A tyrosine offering both an aromatic face and a hydroxyl group marked the target site on ribosomal protein L6 from Carpediemonas membranifera. Nothing was assayed; all structures and effects on binding were predicted by a model.

Target sequence: MDSSLTVKIPEGVRIECGRRVVRVSGPRGQLVKSFKHANVELKSKADAIVVTTWFNNNAQLALLRTVASHIQNMITGVTKGYRYKLRCAAAHFNIVSTINEKERTVELRHFLGEKMVRVVKLQNGVTATRDPNSKDGIVLEGNDIAAVSQTAASIQQCTRVRNKDLRKFLDGAYVQERGPIPDEE

Starting 69-residue minibinder: SLFREQLRARLRPLFDEVGLSPAEMEYGYRVVAHHMAEKHPDLDYGDLLAGPPLSPAAFEAFVEYVRRR

Predicted structure:
Amino acid sequence: MDSSLTVKIPEGVRIECGRRVVRVSGPRGQLVKSFKHANVELKSKADAIVVTTWFNNNAQLALLRTVASHIQNMITGVTKGYRYKLRCAAAHFNIVSTINEKERTVELRHFLGEKMVRVVKLQNGVTATRDPNSKDGIVLEGNDIAAVSQTAASIQQCTRVRNKDLRKFLDGAYVQERGPIPDEE
Amino acid sequence: SLFREQLRARLRPLFDEVGLSPAEMEYGYRVVAHHMAEKHPDLDYGDLLAGPPLSPAAFEAFVEYVRRR
């Protein structure tokens, strides 16, 4: 017994797959992802890629949906790209964020008044820029949602503490917006 | 709102740990949101700012209530 899901390939996107490696090419560039650890079959057609699995229990059906979603995200990544906007919030000690383009890092200073600088490395393919609409806002962009979202998560995590004082607990970086980059910006 | 969801997700484990009732948690989300809005009014708190305003004194009382639990 098998189940399958179909991911449509939009105009301007080319998908090549073999041995559970998927290469997605589009206007913004190319992404490659291995699904060798997933018990699925990937078959490329003219305008679609079909994901198939066998002996379907709930875990395998969930895997099928996960793989299909990853491929859709790759398509969106190479066509529109992904953007996360982060904002710093602090009750007392304002957080100062700095983007070091040479080192490809985001640096957060004065968190809870500390002298230590919290440093987060940008994942490969991720760019960081200043949000012009926010004093210490950070805009992360890239084709690979996994890389963009992981960079955002690292920034959030580097400002989390196990402090149960509610006055300090809320300080940190927050994702203000996320998703595909809007057309016609 | 994305910020509202993150605020609730951040507070929920603390509120669970100290044993707040569902009604106390909902009050907690609102009083914290009003507190944060004093300094960060441009964040999107969604419906957490709906209803009567909650004072800085209400926030301080809630902080102490949580600490004592």
């Amino acid at each position: 017994m098998d189940s399958s899901l179909t991911v449509k390939i939009p105009e301007g996107v080319r998908i090549e797959c073999g041995r559970r490696v998927v290469r997605v090419s589009g206007p913004r560039g190319q992404l490659v992802k291995s699904f060798k650890h997933a018990n699925v079959e990937l078959k490329s057609k003219a305008d679609a890629i079909v994901v198939t699995t066998w002996f379907n229990n709930n875990a395998q059906l969930a895997l099928l949906r996960t793989v299909a979603s990853h491929i859709q995200n790759m398509i969106t990544g190479v066509t529109k790209g992904y953007r996360y906007k982060l904002r710093c919030a602090a009750a007392h000690f304002n957080i100062v964020s700095t983007i070091n383009e040479k080192e490809r890092t985001v640096e957060l200073r004065h968190f809870l008044g500390e002298k230590m600088v919290r440093v987060v490395k940008l994942q490969n393919g991720v760019t960081a820029t200043r949000d012009p609409n926010s004093k210490d806002g950070i805009v992360l962009e890239g084709n690979d949602i996994a890389a963009v979202s992981q960079t955002a998560a690292s920034i959030q995590q580097c400002t989390r503490v196990r402090n149960k004082d509610l006055r300090k607990f809320l300080d940190g970086a927050y994702v203000q917006e996320r998703g595909p980059i809007p057309d016609e910006e | 709102s994305l910020f509202r969801e993150q605020l609730r997700a951040r507070l929920r484990p603390l509120f669970d740990e100290v044993g707040l009732s569902p009604a106390e948690m909902e009050y907690g989300y609102r009083v914290v949101a009003h507190h944060m809005a004093e300094k960060h009014p441009d964040l999107d708190y969604g419906d957490l700012l709906a209803g009567p305003p909650l004072s800085p004194a209400a926030f301080e009382a809630f902080v102490e209530y949580v600490r004592r639990r």

The binder's first helix lay against this tyrosine, target Tyr174, and reached target Phe169 and Leu170. Helix 2 and the following loop met target Leu170 and the segment from Arg87 to Asn94, while helix 3 faced target Leu166 and Arg167. Each step was compared with the working design, the best obtained up to that point.

## Step 1: positions 36 and 60

Carrying p.Met36Ala + p.Glu60Ile, the binder formed a weaker predicted interaction than the starting design, which was retained. Binder Met36 in helix 2 had rested on target Leu170, and binder Glu60 in helix 3 had formed a salt bridge with target Arg167. The variant could not be placed reliably, and neither substitution could be blamed individually.

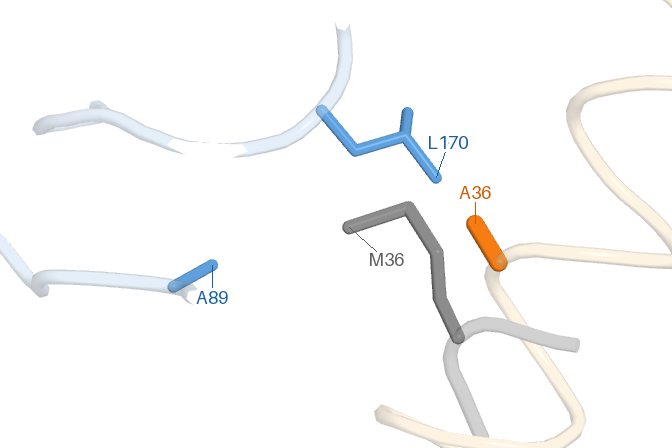
The p.Met36Ala substitution, with the old side chain in gray, the new one in orange, and target Ala89 and Leu170 in blue. In every panel, a dashed line is a polar contact in that particular model; a bond that most other predictions lack is treated as absent in the text.

## Step 2: position 63

Predicted binding after p.Val63Tyr was on par with that of the working design. In helix 3, tyrosine preserved valine's contacts with target Leu166 and Arg167 and added a hydrogen bond to target Asp165. Packing lost along binder helix 1 may have offset the gain, and valine stayed.

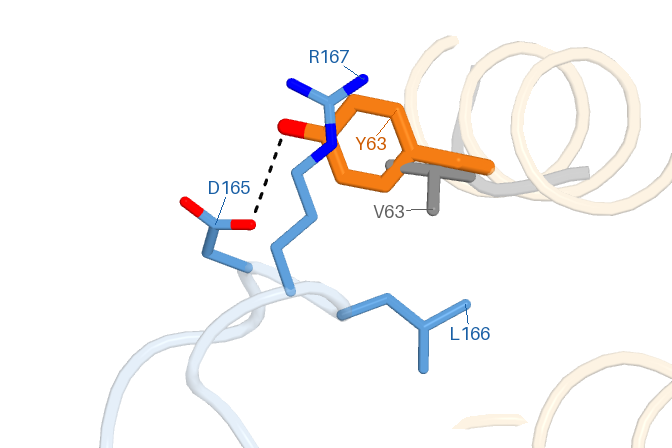
The p.Val63Tyr substitution beside target Asp165, Leu166 and Arg167.

## Step 3: positions 2 and 40

The net result of p.Leu2Val + p.His40Met was essentially unchanged predicted binding. Binder Val2 still touched target Val175 and Arg178 but no longer reached Glu177. In the binder loop, Met40 lay against target Arg87 and Ala89 without histidine's hydrogen bonds to Arg87 and the Ala90 backbone. Nonpolar contact may have compensated, but neither substitution was kept.

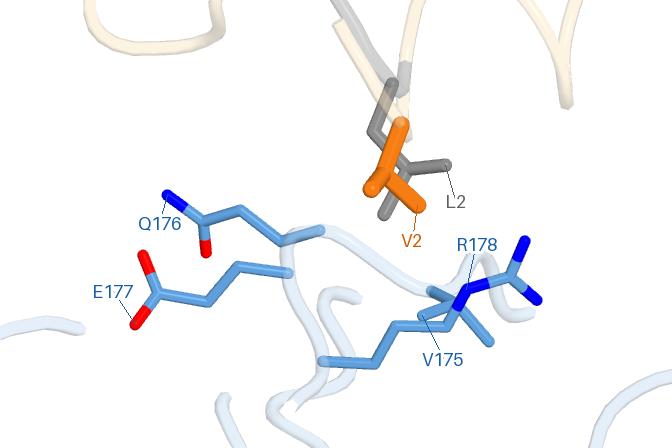
The p.Leu2Val substitution near target Val175, Glu177 and Arg178.

## Step 4: position 6

With p.Gln6Tyr, the modelled interaction was weaker than that of the working design, and glutamine was retained. Binder Gln6 in helix 1 had hydrogen-bonded to target Gln156 and the Val175 backbone. Tyrosine offered only packing against target Gln156 and Tyr174, and binder Arg10 lost its hold on target Tyr174. The ring apparently disrupted a polar network suited to the slimmer amide.

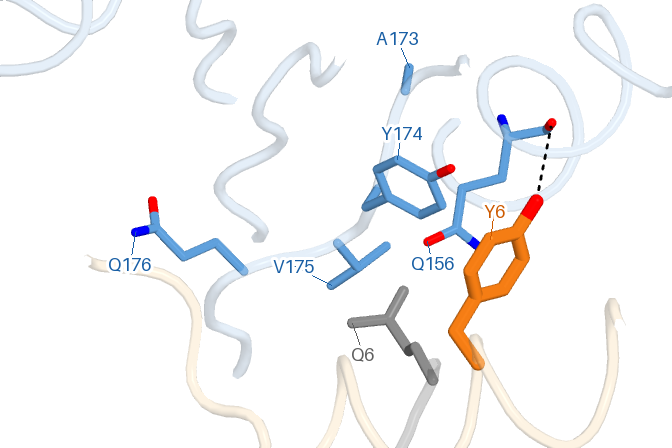
The p.Gln6Tyr substitution with target Gln156, Tyr174 and Val175.

## Step 5: positions 13 and 63

Computed binding after p.Pro13Glu + p.Val63Ala was better than that of the working design, and both substitutions were carried forward. Binder Pro13 had made no lasting target contact, whereas glutamate formed a salt bridge with target Arg160; removing proline may also have steadied helix 1. Binder Ala63 kept contact with target Leu166 but not Arg167. This step did not separate their contributions.

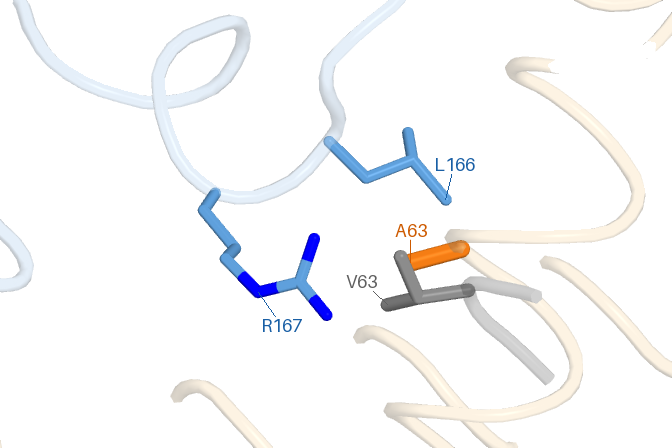
The p.Val63Ala substitution facing target Leu166 and Arg167.

## Step 6: position 39

Overall, p.Lys39Arg left predicted binding about the same, and lysine stayed. From helix 2, both side chains hydrogen-bonded to target Asn94 and the backbone of Ala90 and Ala91. Either long, positively charged donor seemed to suit this target loop.

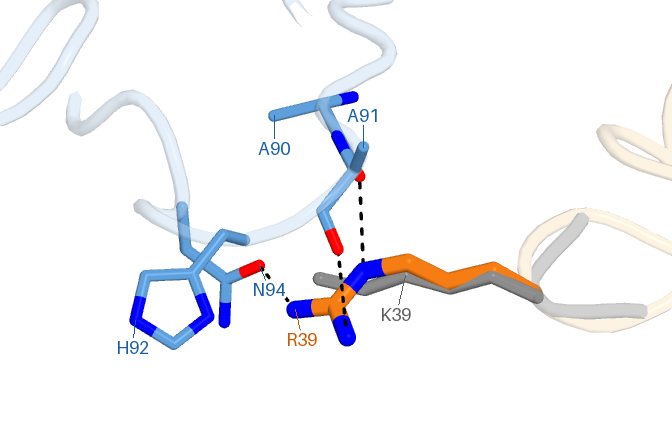
The p.Lys39Arg substitution beside target Ala90, Ala91 and Asn94.

## Step 7: position 40

Carrying p.His40Pro, the binder formed a far weaker predicted interaction than the working design, and the variant was discarded. Binder His40 had touched target Ala89 and hydrogen-bonded to the Ala90 backbone. No dependable bound arrangement emerged with proline, whose rigid ring and missing amide hydrogen may have distorted the binder loop.

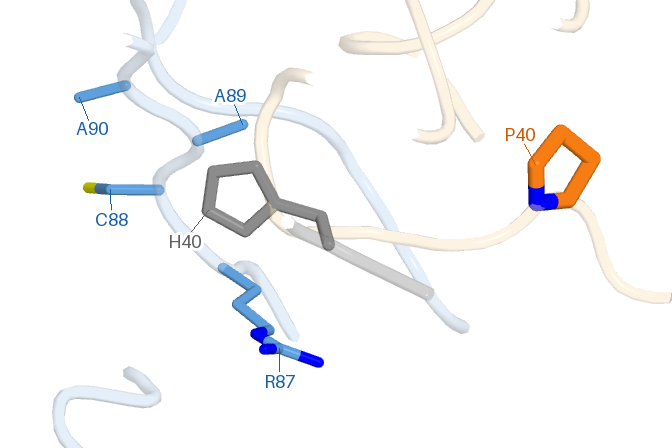
The p.His40Pro variant laid onto the earlier design's pose, with target Arg87, Ala89 and Ala90.

## Step 8: position 17

Modelled binding after p.Glu17Asp matched that of the working design, which remained in place. Binder Glu17 in helix 1 had initially paired with target Lys164 but by now had no persistent partner. Aspartate found none either, so shortening the side chain probably cost little.

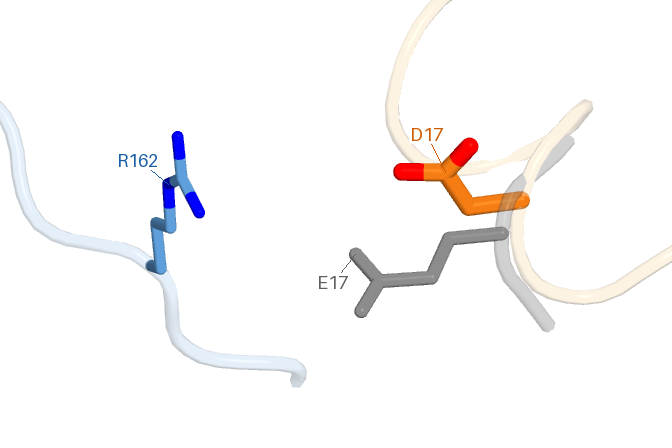
The p.Glu17Asp substitution shown with target Arg162.

## Step 9: position 59

The net result of p.Phe59Asp was much poorer predicted binding, and phenylalanine was kept. In the working design, binder Phe59 in helix 3 lay against target Leu166 and Arg167. Aspartate engaged neither, and binder Phe62 also lost contact with target Leu166. Despite the nearby arginine, a negative charge appeared unable to replace a broad hydrophobic surface.

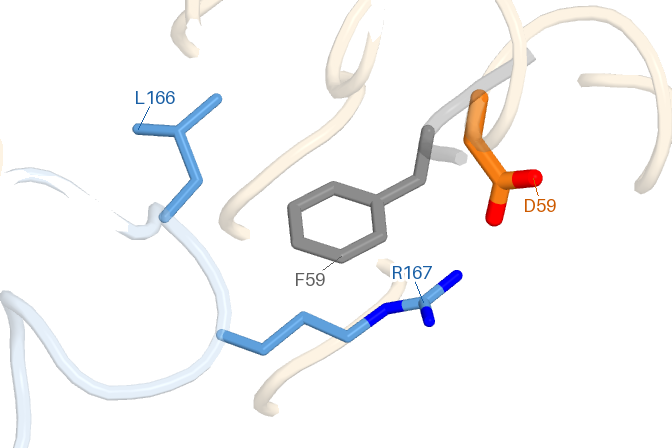
The p.Phe59Asp substitution near target Leu166 and Arg167.

## Step 10: positions 14 and 40

With p.Leu14Ala + p.His40Arg, the computed interaction was weaker than that of the working design, and neither substitution was adopted. Binder Leu14 in helix 1 had spanned target Lys164, Leu166 and Phe169; alanine reached only Phe169. Binder Arg40 formed a salt bridge with target Asp136 and a hydrogen bond to the Cys88 backbone, but sat close to the like charge of target Arg87. Lost packing, repulsion or both could have been responsible.

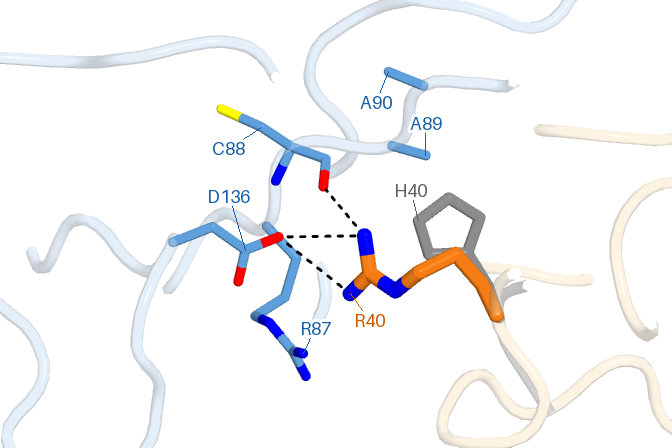
The p.His40Arg substitution with target Arg87, Cys88 and Asp136.

## Step 11: position 32

Predicted binding after p.Val32Ala was better than that of the working design, and the substitution was carried forward. Alanine preserved valine's contact with target Leu170, while binder Met36, a turn along helix 2, gained contact with target Tyr174. The smaller side chain may have let this helix settle more snugly.

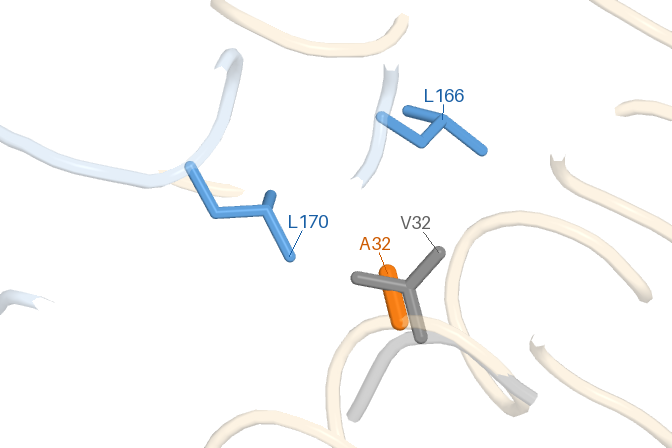
The p.Val32Ala substitution facing target Leu166 and Leu170.

## Step 12: positions 7 and 13

Taken together, p.Leu7Ala + p.Glu13Asp gave much poorer predicted binding and were dropped. At binder position 7 in helix 1, leucine and alanine both merely grazed target Leu170 and Tyr174. Binder Asp13, one methylene shorter than glutamate, lost the salt bridge to target Arg160. Packing elsewhere on target Phe169 and Leu170 also diminished, so binder Leu7 may have supported neighbouring side chains, although its effect was not isolated.

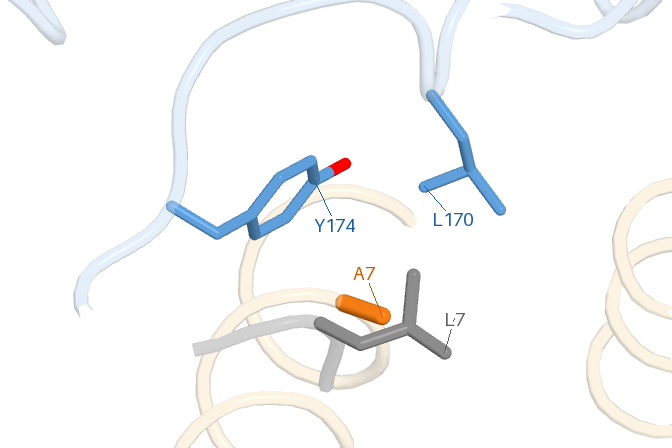
The p.Leu7Ala substitution near target Leu170 and Tyr174.

## Step 13: position 13

Carrying p.Glu13Pro, the binder formed a weaker modelled interaction than the working design, so glutamate remained. Restoring proline removed the salt bridge to target Arg160 and left other contacts unchanged. This reversion supported a contribution from binder Glu13 in step 5, through charge pairing, helix stability or both.

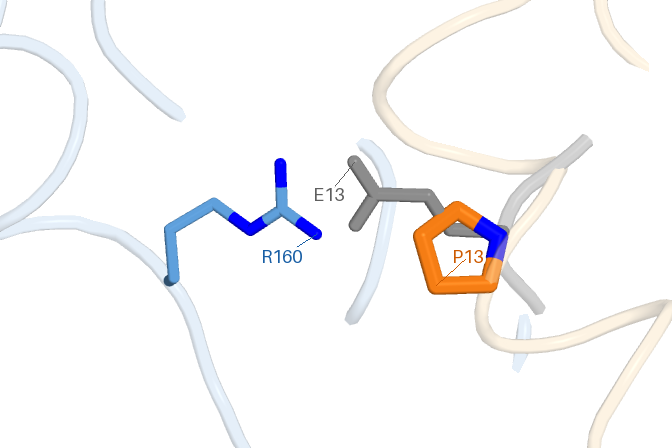
The p.Glu13Pro substitution beside target Arg160.

## Step 14: position 32

Computed binding after p.Ala32Phe was far worse than that of the working design, and alanine stayed. The ring reached target Leu166 and Phe169 as well as Leu170. However, binder Leu11 lost contact with target Leu170, and binder Lys39 lost its hydrogen bond to target Asn94. The added bulk probably wedged other parts of the interface apart.

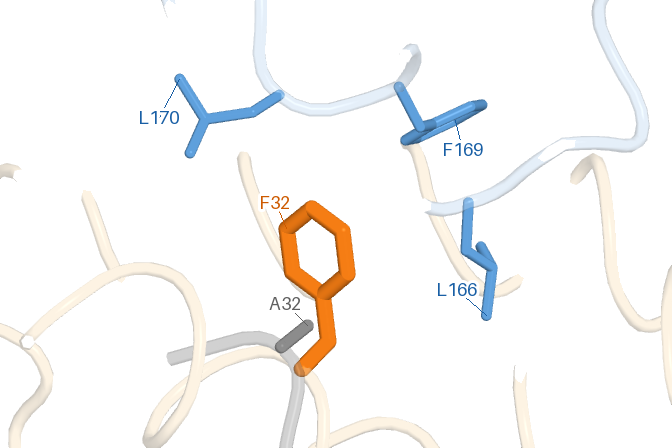
The p.Ala32Phe substitution with target Leu166, Phe169 and Leu170.

## Step 15: position 43

The net result of p.Leu43Phe was improved predicted binding, and the substitution was kept. Leucine in the binder loop had touched only target Arg87, whereas phenylalanine also reached Ala89 and Gln176. Its flat ring seemed to have room to bridge these target strands. Elsewhere, binder Arg67 gained a backbone hydrogen bond to target Lys164.

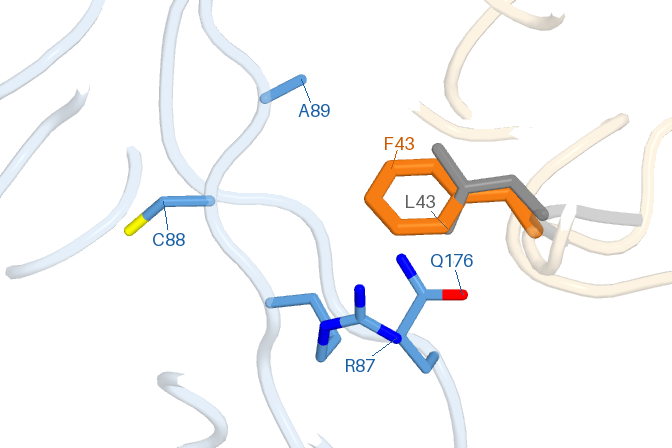
The p.Leu43Phe substitution beside target Arg87, Ala89 and Gln176.

## Resulting design and site preferences

The best design carried p.Pro13Glu + p.Val32Ala + p.Leu43Phe + p.Val63Ala. It was predicted to bind far better than the starting design, with a confidently modelled interface.

Final sequence: SLFREQLRARLRELFDEVGLSPAEMEYGYRVAAHHMAEKHPDFDYGDLLAGPPLSPAAFEAFAEYVRRR

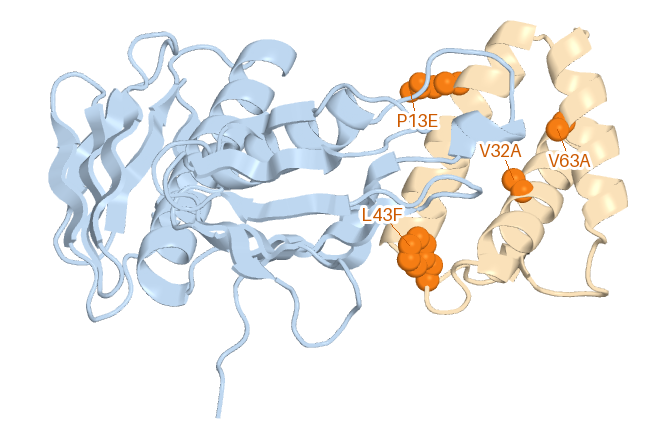
The whole final complex, with the target in pale blue, the binder in pale orange and side chains differing from the start as orange spheres.

The predictions favored hydrophobic cover of target Leu166, Phe169 and Leu170, supplied by binder Leu11, Leu14, Ala32, Met36, Phe59 and Phe62. Size preferences were local: binder position 32 did best with alanine, position 43 benefited from an aromatic ring, and position 63 appeared tolerant of both.

Around this patch, the predictions favored polar side chains of suitable reach. Binder Gln6 bonded to target Gln156 and the Val175 backbone, binder Glu13 paired with target Arg160, and lysine or arginine at binder position 39 engaged the target loop from Ala90 to Asn94. Binder Arg10 on target Tyr174 and the acidic partners of target Arg87 and Arg167 were also present, though never varied alone.

The predictions disfavored bulk at binder position 32, tyrosine at 6, aspartate at 59, and proline at 13 or 40. Trimming binder Leu7, Leu14 or Met36 to alanine also fared worse, but each was tested only alongside a second substitution.